# Designing a minibinder for a Bacillaceae DUF6884 protein

The target is a DUF6884 domain-containing protein from Bacillaceae, possibly a single domain of it: MYVKQLSVIPCGIKKIWDKQPELGPVPAGEAYIGTFHRLCQNYAEMFTDQWVVLSAKHGFLFKEDIVDRNYDVTFNQKNKEIISYDHLREQVKEKGLAQFDELIVLTGKKYKIVINESFDDSMPRSFPLLQCKGIGYMQQLLKKAVEEGKPLTKENL

The starting binder has 81 residues: GSHTLKEAVKNFNMTEEEKKALLNWNEEIIGYGEDEKVSKKEYEVFEKMSDVFYSPDDDNLDKFDKLEDELQAERKKRALN

A model of the two together, with the target as the first chain:
Amino acid sequence: MYVKQLSVIPCGIKKIWDKQPELGPVPAGEAYIGTFHRLCQNYAEMFTDQWVVLSAKHGFLFKEDIVDRNYDVTFNQKNKEIISYDHLREQVKEKGLAQFDELIVLTGKKYKIVINESFDDSMPRSFPLLQCKGIGYMQQLLKKAVEEGKPLTKENL
Amino acid sequence: GSHTLKEAVKNFNMTEEEKKALLNWNEEIIGYGEDEKVSKKEYEVFEKMSDVFYSPDDDNLDKFDKLEDELQAERKKRALN
């Protein structure tokens, strides 16, 4: 019996419309272009069964879900456009995200609260990057994991 | 003349282990060697990056992404001149 893993990866603030302002709607898998996001995406593709982006505006997005246009909404703002926890819980149900065996959350500290509010406490989850001394170490760890083919498990960390 | 990145990092407020990790990050993630010369603007951006490189704070994740883009833009400008 294998463990079915869902990874949750951050957007970052850098989006494709920053470079291509006239581009229309794109899949979420193409919308976010920052280095940290791309390193997370590469990790998620290699080591997990499925991944979603967690967007402060749109909530959970599969890579195929369409993002219509640029936006500037983050969880660290005081902004009414930030998606509510009630809507995040509805997405977890509607998108079947609780059907996975565990969550691999490739984020910093701010997403831990959002994940804990979005998923039931019984849903297994890990935050493998939170033990890093800083953001630069997180990026190096993600790149090294992919290059070596060795996932970030508790035993490996 | 101009400084190499290795020379510039000597002036940063970091431990020796942190300086080594920053240089390794620059080579592994950005793809530039420590012996390459840096412009004045590249130095200023890299110094700002060093201030947030070892921050575990999520608020600095977005700042780091912006600084990385700025660094790459300055390096492209230098390559064209």
């Amino acid at each position: 019996m294998y463990v079915k893993q869902l990874s949750v990866i951050p957007c970052g603030i850098k989006k494709i419309w920053d470079k291509q302002p006239e581009l229309g709607p794109v899949p979420a898998g193409e919308a976010y272009i920052g280095t940290f996001h791309r390193l997370c995406q590469n990790y998620a593709e290699m080591f997990t069964d499925q991944w979603v982006v967690l967007s402060a505006k749109h909530g959970f997005l599969f890579k195929e879900d369409i993002v219509d246009r640029n936006y500037d909404v983050t969880f660290n703002q005081k902004n009414k456009e930030i998606i509510s926890y009630d809507h995040l819980r509805e997405q977890v149900k509607e998108k079947g995200l609780a059907q996975f065996d565990e969550l691999i959350v490739l984020t910093g500290k701010k997403y831990k609260i959002v994940i804990n509010e979005s998923f039931d406490d019984s849903m297994p989850r890990s935050f493998p990057l939170l033990q890093c001394k800083g953001i630069g170490y997180m990026q190096q760890l993600l790149k090294k994991a992919v290059e070596e083919g060795k996932p970030l498990t508790k035993e490996n960390l | 003349g101009s400084h190499t990145l290795k020379e510039a990092v000597k002036n940063f407020n970091m431990t020796e282990e942190e300086k080594k990790a920053l240089l390794n990050w620059n080579e592994e993630i950005i793809g530039y060697g420590e012996d390459e010369k840096v412009s004045k603007k590249e130095y200023e951006v890299f110094e700002k990056m060093s201030d947030v490189f070892y921050s575990p704070d999520d608020d600095n994740l977005d700042k780091f992404d912006k600084l990385e883009d700025e660094l790459q833009a300055e390096r492209k400008k230098r390559a064209l001149n």

The binder's second and third helices meet the target helix that runs from Ile135 through Tyr137 and Gln140. The following binder loop reaches target Lys109, Lys110 and Asn76, while the fourth helix lies across target Ile135, Phe36, Ile13 and Lys14. All structures and outcomes here are computed, and none is confirmed by experiment. Each trial mutates the incumbent, the best binder so far. Target residues are marked as such; all others are the binder's.

Trial 1. Alanine 21, in helix 2, rests against target Tyr137. What follows from mutating alanine 21 to isoleucine? Prediction: The mutation is neutral, and the starting design stays. Ile21 also reaches target Gln140, but contacts elsewhere lapse, including a backbone hydrogen bond from Ser55 to target Ile135. Gain and loss may cancel.

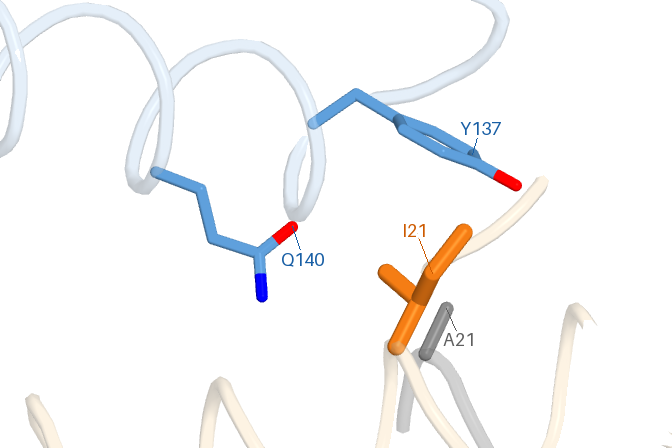
Alanine 21 to isoleucine, with the old side chain gray, the new one orange, and target Tyr137 and Gln140 blue. Each close-up shows one of several predicted models, with close polar atoms joined by dashes; some don't hold up in repeat predictions, and the text doesn't count them.

Trial 2. In helix 4, Asn60 grazes target Ile135 and Glu68 hydrogen-bonds to target Thr35. How do asparagine 60 to tyrosine and glutamate 68 to glutamine fare together? Prediction: The variant is less likely to bind, by the model, and is dropped. It cannot be placed reliably on the target, so contacts offer no explanation.

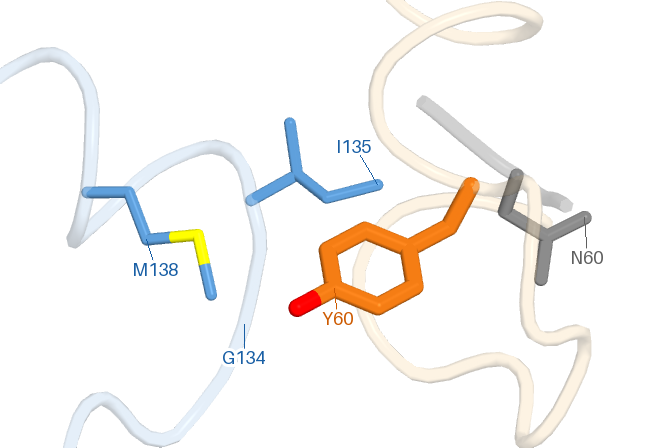
Asparagine 60 to tyrosine, overlaid on the incumbent's pose near target Gly134, Ile135 and Met138.

Trial 3. Ile29, in helix 2, lies against target Gln139, Gln140 and Lys143. What does isoleucine 29 to leucine do? Prediction: Predicted binding is weaker, so isoleucine stays. These side chains differ only in branching, which suggests that shape matters, but the variant's pose is too uncertain to show how.

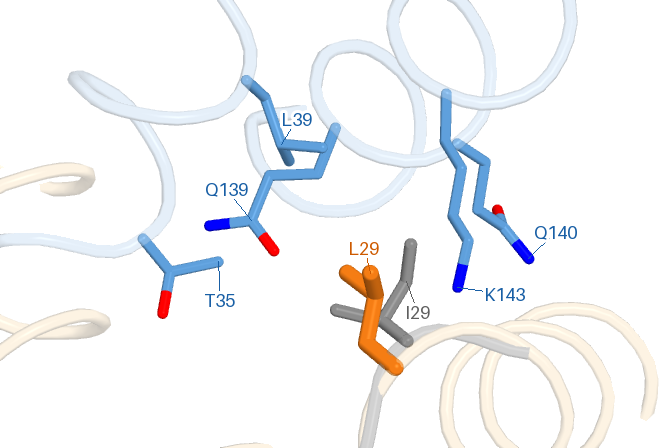
Isoleucine 29 to leucine, overlaid on the incumbent's pose near target Leu39, Gln139, Gln140 and Lys143.

Trial 4. Asp69, in helix 4, forms a salt bridge with target Lys14. What is the effect of aspartate 69 to tryptophan? Prediction: The variant comes out level and is not kept. Trp69 lies against target Lys14 and Lys19, so contact with the large ring may compensate for the lost charge pair.

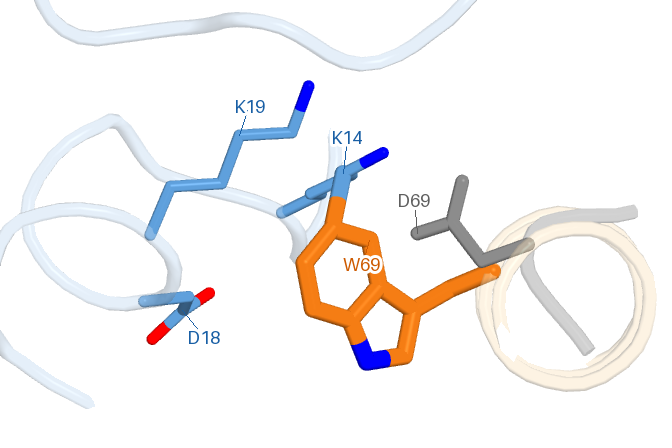
Aspartate 69 to tryptophan, with target Lys14, Asp18 and Lys19.

Trial 5. Glu28, in helix 2, brushes target Lys143, and Tyr54, in helix 3, leans on target Tyr137. What comes of glutamate 28 to lysine with tyrosine 54 to histidine? Prediction: The pair comes out far ahead and becomes the incumbent. Lys28 forms a salt bridge with target Glu147, while His54 stays against target Tyr137 and adds a hydrogen bond to it. Better charge matching or the new polar contact could be responsible; this trial cannot separate them.

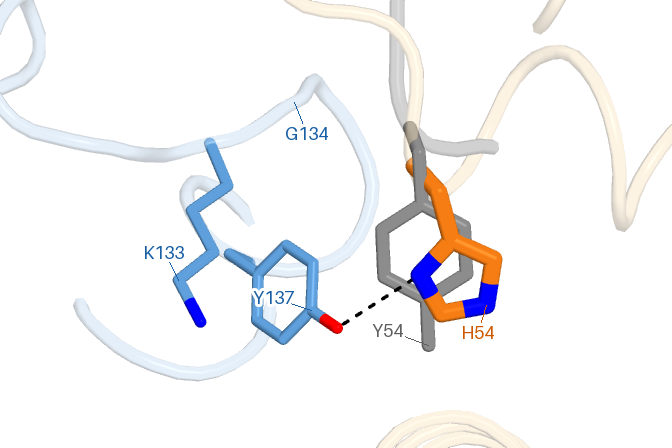
Tyrosine 54 to histidine, with target Lys133, Gly134 and Tyr137.

Trial 6. Glu18 (helix 2) skims target Tyr137, Val52 (helix 3) skims target Ile135, and Asp62 (helix 4) sits against target Ile13. What about glutamate 18 to methionine, valine 52 to methionine and aspartate 62 to serine? Prediction: The set is predicted to be deleterious and is discarded. Ser62 still meets target Ile13, but Lys66 no longer does. The methionines remain peripheral, probably burying little of their nonpolar surface.

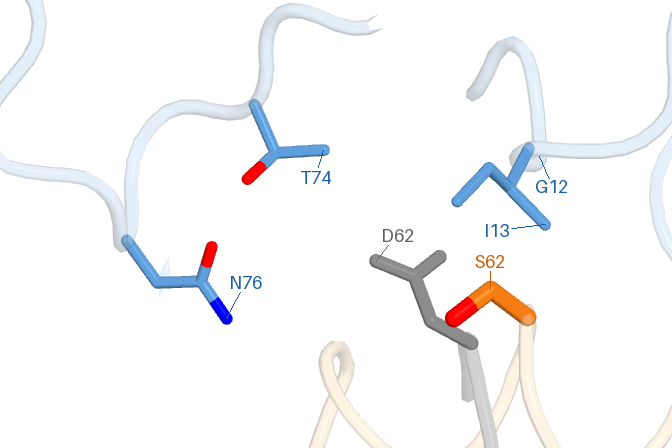
Aspartate 62 to serine, with target Gly12, Ile13, Thr74 and Asn76.

Trial 7. His54 touches and hydrogen-bonds to target Tyr137. How does histidine 54 to lysine fare? Prediction: Predicted binding is about the same, and histidine stays. Lys54 only grazes target Lys133, Gly134 and Tyr137, suggesting that the histidine's hydrogen bond contributes little.

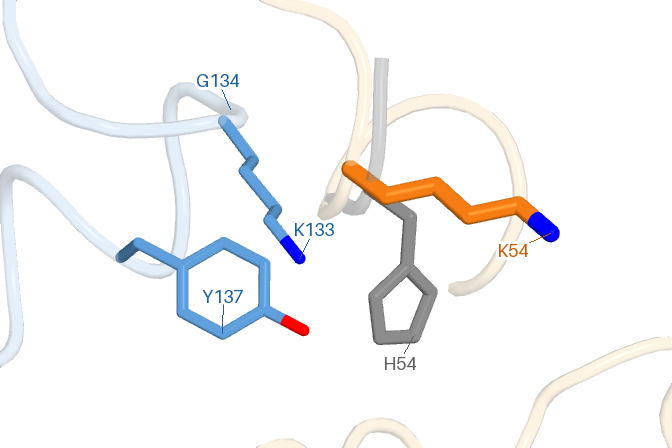
Histidine 54 to lysine, with target Lys133, Gly134 and Tyr137.

Trial 8. Phe64, in helix 4, presses on target Ile135 and Gln139. What does phenylalanine 64 to methionine do? Prediction: It is predicted to boost binding greatly and joins the incumbent. Met64 itself only brushes target Gln139, but Asp62 gains a hydrogen bond to the backbone of target Ile13, and Asp65 meets target Lys14. A slimmer, flexible side chain may let the helix settle better.

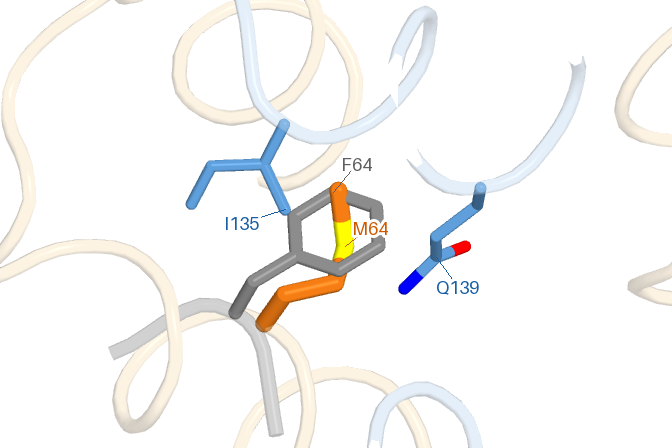
Phenylalanine 64 to methionine, with target Ile135 and Gln139.

Trial 9. Along helix 4, Lys66 contacts target Ile13, Glu68 hydrogen-bonds to target Thr35, and Asp69 pairs with target Lys14. What follows from lysine 66 to tryptophan, glutamate 68 to tryptophan and aspartate 69 to phenylalanine? Prediction: The variant falls far behind and is dropped. Trp68 keeps the hydrogen bond, but Trp66 scarcely reaches target Ile13, and Phe69 meets target Lys14 without a salt bridge. The contacts gained in trial 8 vanish, perhaps because the bulky rings shift the helix.

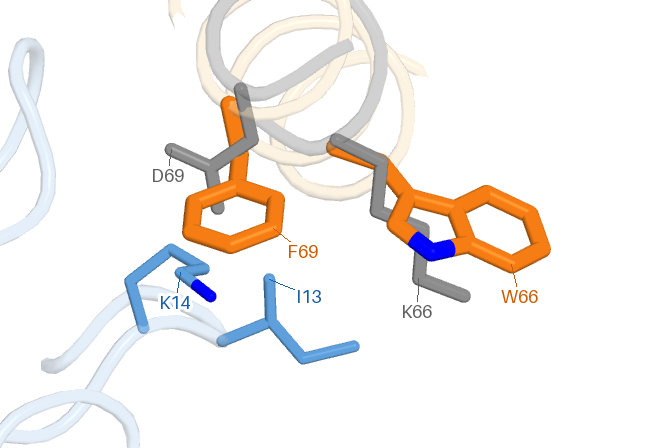
Aspartate 69 to phenylalanine and lysine 66 to tryptophan, with target Ile13 and Lys14.

Trial 10. Phe53, in helix 3, covers target Gly136, Tyr137 and Gln140, and its backbone hydrogen-bonds to that of target Ile135 and Gly136. Asn60 grazes target Ile135. How do phenylalanine 53 to valine and asparagine 60 to valine fare? Prediction: Predicted binding is much weaker, and the incumbent stands. Val53 keeps the backbone bonds but loses the ring's packing, Val60 stays marginal, and the Lys28 salt bridge disappears. The missing ring is a likely cause, though it is not tested alone.

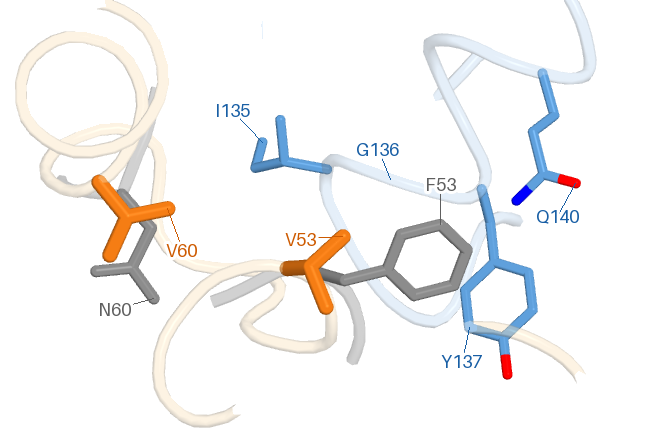
Phenylalanine 53 to valine and asparagine 60 to valine, with target Ile135, Gly136, Tyr137 and Gln140.

Trial 11. With Met64 in place, His54 still touches and hydrogen-bonds to target Tyr137. What does histidine 54 to lysine do in this setting? Prediction: It is again neutral and is not kept. Lys54 makes only glancing contacts, while Trp25 meets target Gly136 and Pro56 meets target Lys133. The position appears tolerant.

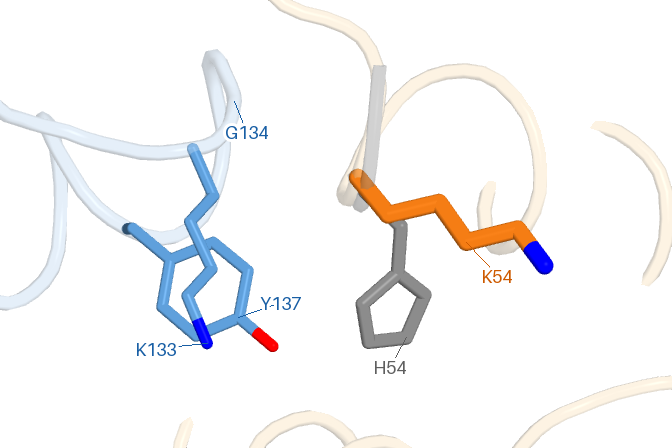
Histidine 54 to lysine, beside target Lys133, Gly134 and Tyr137.

Trial 12. Phe53 and His54 both contact target Tyr137, and Leu61, in helix 4, nestles against target Phe36 and Ile135. What comes of phenylalanine 53 to serine, histidine 54 to tyrosine and leucine 61 to phenylalanine? Prediction: By the model, the variant is far less likely to bind, so it is set aside. Ser53 loses both packing and backbone bonding, and Tyr54 meets target Tyr137 without a hydrogen bond. Phe61 additionally reaches target Gly108 and Met138, which apparently does not make up for those losses.

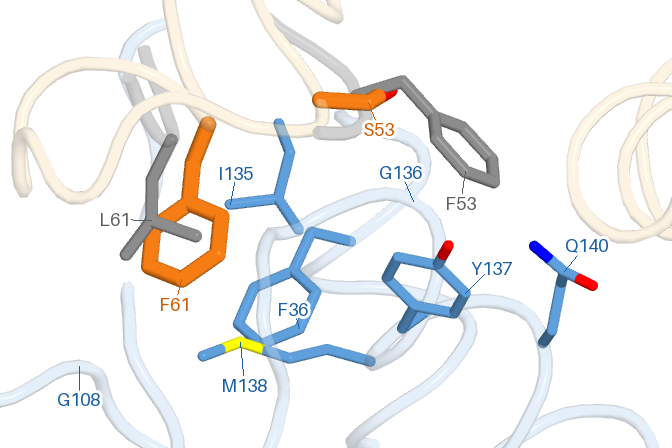
Phenylalanine 53 to serine and leucine 61 to phenylalanine, with target Phe36, Ile135, Tyr137 and Met138.

Trial 13. Trp25, in helix 2, hydrogen-bonds to target Gln139 and lies on target Gln140. Phe53 covers target Gly136, Tyr137 and Gln140, and Met64 brushes target Gln139. What about tryptophan 25 to tyrosine, phenylalanine 53 to serine and methionine 64 to glutamine? Prediction: The set is predicted to diminish binding sharply and is dropped. Tyr25 preserves the hydrogen bond and Gln64 meets target Ile135, but Ser53 retains only backbone bonds and Lys28 loses its salt bridge. Removing the Phe53 ring is again a plausible cause.

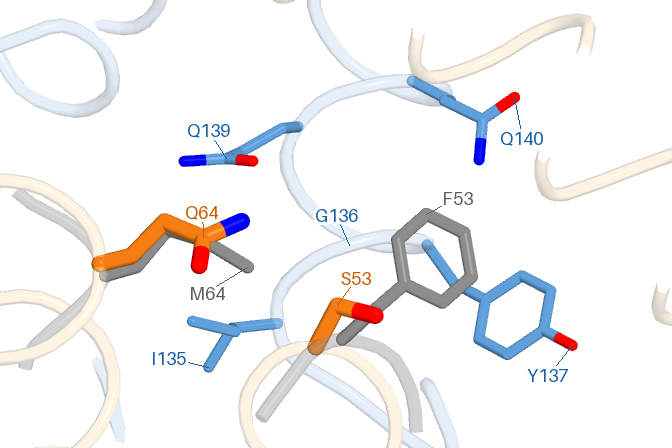
Phenylalanine 53 to serine and methionine 64 to glutamine, with target Ile135, Gly136, Tyr137, Gln139 and Gln140.

Trial 14. In the loop, Ser55 shares a backbone hydrogen bond with target Ile135, and Pro56 skims target Lys133 and Gly134. Beyond it, Asp62 bonds to the backbone of target Ile13. How do serine 55 to tyrosine, proline 56 to leucine and aspartate 62 to methionine fare? Prediction: The variant comes out far behind, and the incumbent stays. Leu56 meets target Gly134 and Met138, but the hydrogen bonds at 55 and 62 go. Asp58 releases target Lys109, and Asp59 loses its salt bridge to target Lys110, suggesting a disturbed loop.

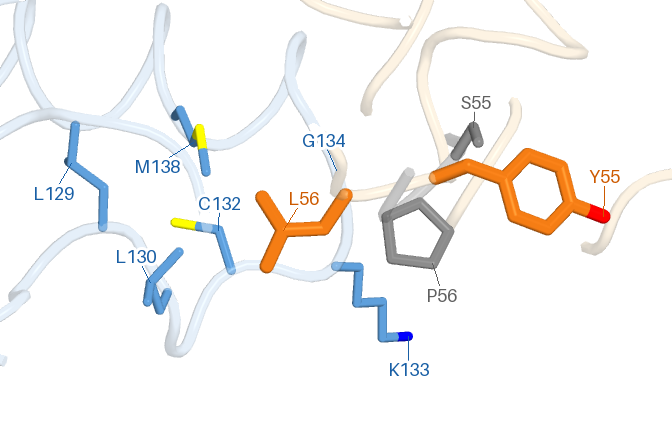
Proline 56 to leucine and serine 55 to tyrosine, with target Lys133, Gly134 and Met138.

Trial 15. Leu22, in helix 2, has no consistent target contact, His54 bonds to target Tyr137, and Leu61 touches target Phe36 and Ile135. What follows from leucine 22 to phenylalanine, histidine 54 to lysine and leucine 61 to alanine? Prediction: Predicted binding is stronger, and all three are carried forward. Phe22 makes no lasting target contact, Lys54 is peripheral, Ala61 keeps leucine's partners, and Trp25 gains target Gly136. Since Lys54 alone is neutral, the benefit may come from position 22 or 61, but the contacts do not explain it.

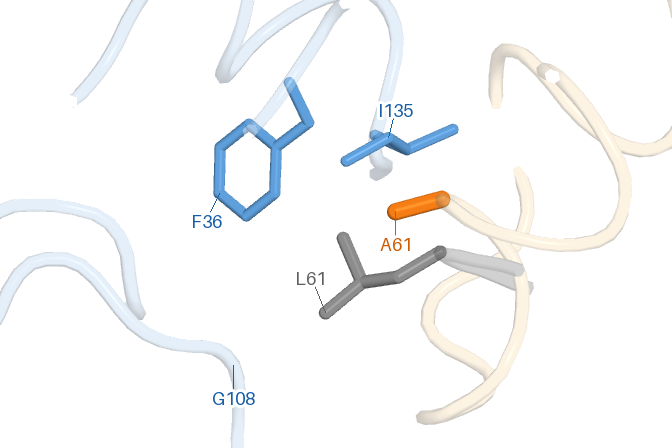
Leucine 61 to alanine, with target Phe36, Gly108 and Ile135.

Trial 16. In this incumbent, Lys66 of helix 4 has no persistent partner on the target. What does lysine 66 to tyrosine do? Prediction: The variant is about as likely to bind, by the model, and lysine stays. Tyr66 settles against target Ile13, a contact that seems to add little.

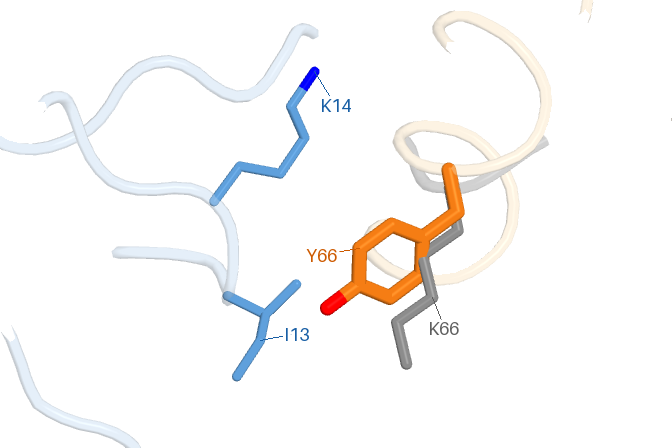
Lysine 66 to tyrosine, with target Ile13 and Lys14.

Trial 17. Phe53 covers target Gly136, Tyr137 and Gln140, Pro56 skims target Lys133 and Gly134, and Asp69 pairs with target Lys14. What comes of phenylalanine 53 to arginine, proline 56 to arginine and aspartate 69 to asparagine? Prediction: The set is predicted to be deleterious and is not kept. Arg53 retains much of the packing and hydrogen-bonds to target Tyr137 and Gln140. Arg56 bonds to the backbone of target Leu130 and Cys132, and Asn69 trades the salt bridge for a hydrogen bond. Added positive charge near the target's lysines may outweigh these new bonds.

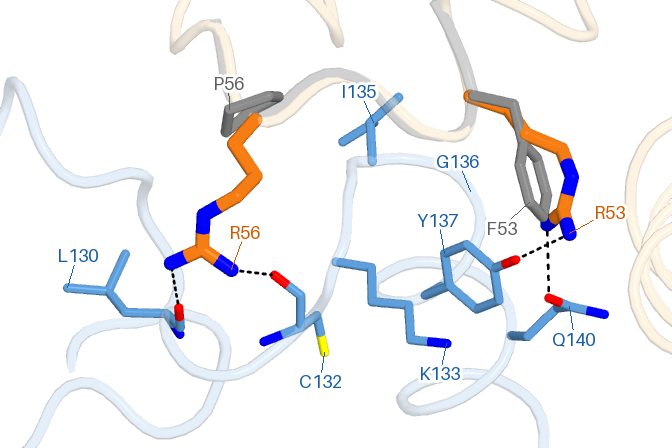
Phenylalanine 53 to arginine and proline 56 to arginine, with target Leu130, Cys132, Lys133, Tyr137 and Gln140.

The best design overall comes from trial 15 and is far ahead of the start in the prediction: GSHTLKEAVKNFNMTEEEKKAFLNWNEKIIGYGEDEKVSKKEYEVFEKMSDVFKSPDDDNADKMDKLEDELQAERKKRALN

It carries leucine 22 to phenylalanine, glutamate 28 to lysine, tyrosine 54 to lysine, leucine 61 to alanine and phenylalanine 64 to methionine. Its interface is modelled with confidence.

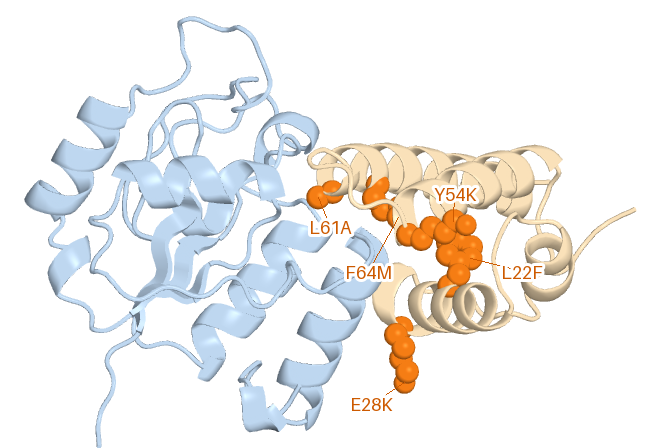
The final complex, with the target pale blue, the binder pale orange and side chains that differ from the start as orange spheres.

Against this target, the predictions favor nonpolar cover for the helix that begins at target Ile135. Phe53 supplies a ring and backbone hydrogen bonds, Trp25 adds a ring that also bonds to target Gln139, and position 29 prefers isoleucine to leucine. Every variant lacking Phe53 falls behind, although each carries other mutations. Acidic side chains hold much of the remaining interface: Asp58 and Asp59 at target Lys109, Lys110 and Asn76, and Asp62, Asp65, Glu68 and Asp69 around target Ile13, Lys14 and Thr35.

The predictions also favor methionine over phenylalanine at 64, the only gain traced to a single mutation. Alanine suffices at 61, and position 54 accepts histidine or lysine. Lys28 belongs to a favorable pair of mutations, though its salt bridge is not among the final contacts. Single aromatic substitutions at 66 or 69 are tolerated without benefit. The predictions argue against shrinking Phe53, loading helix 4 with several rings at once, or remodelling the loop at 55 and 56 together with Asp62.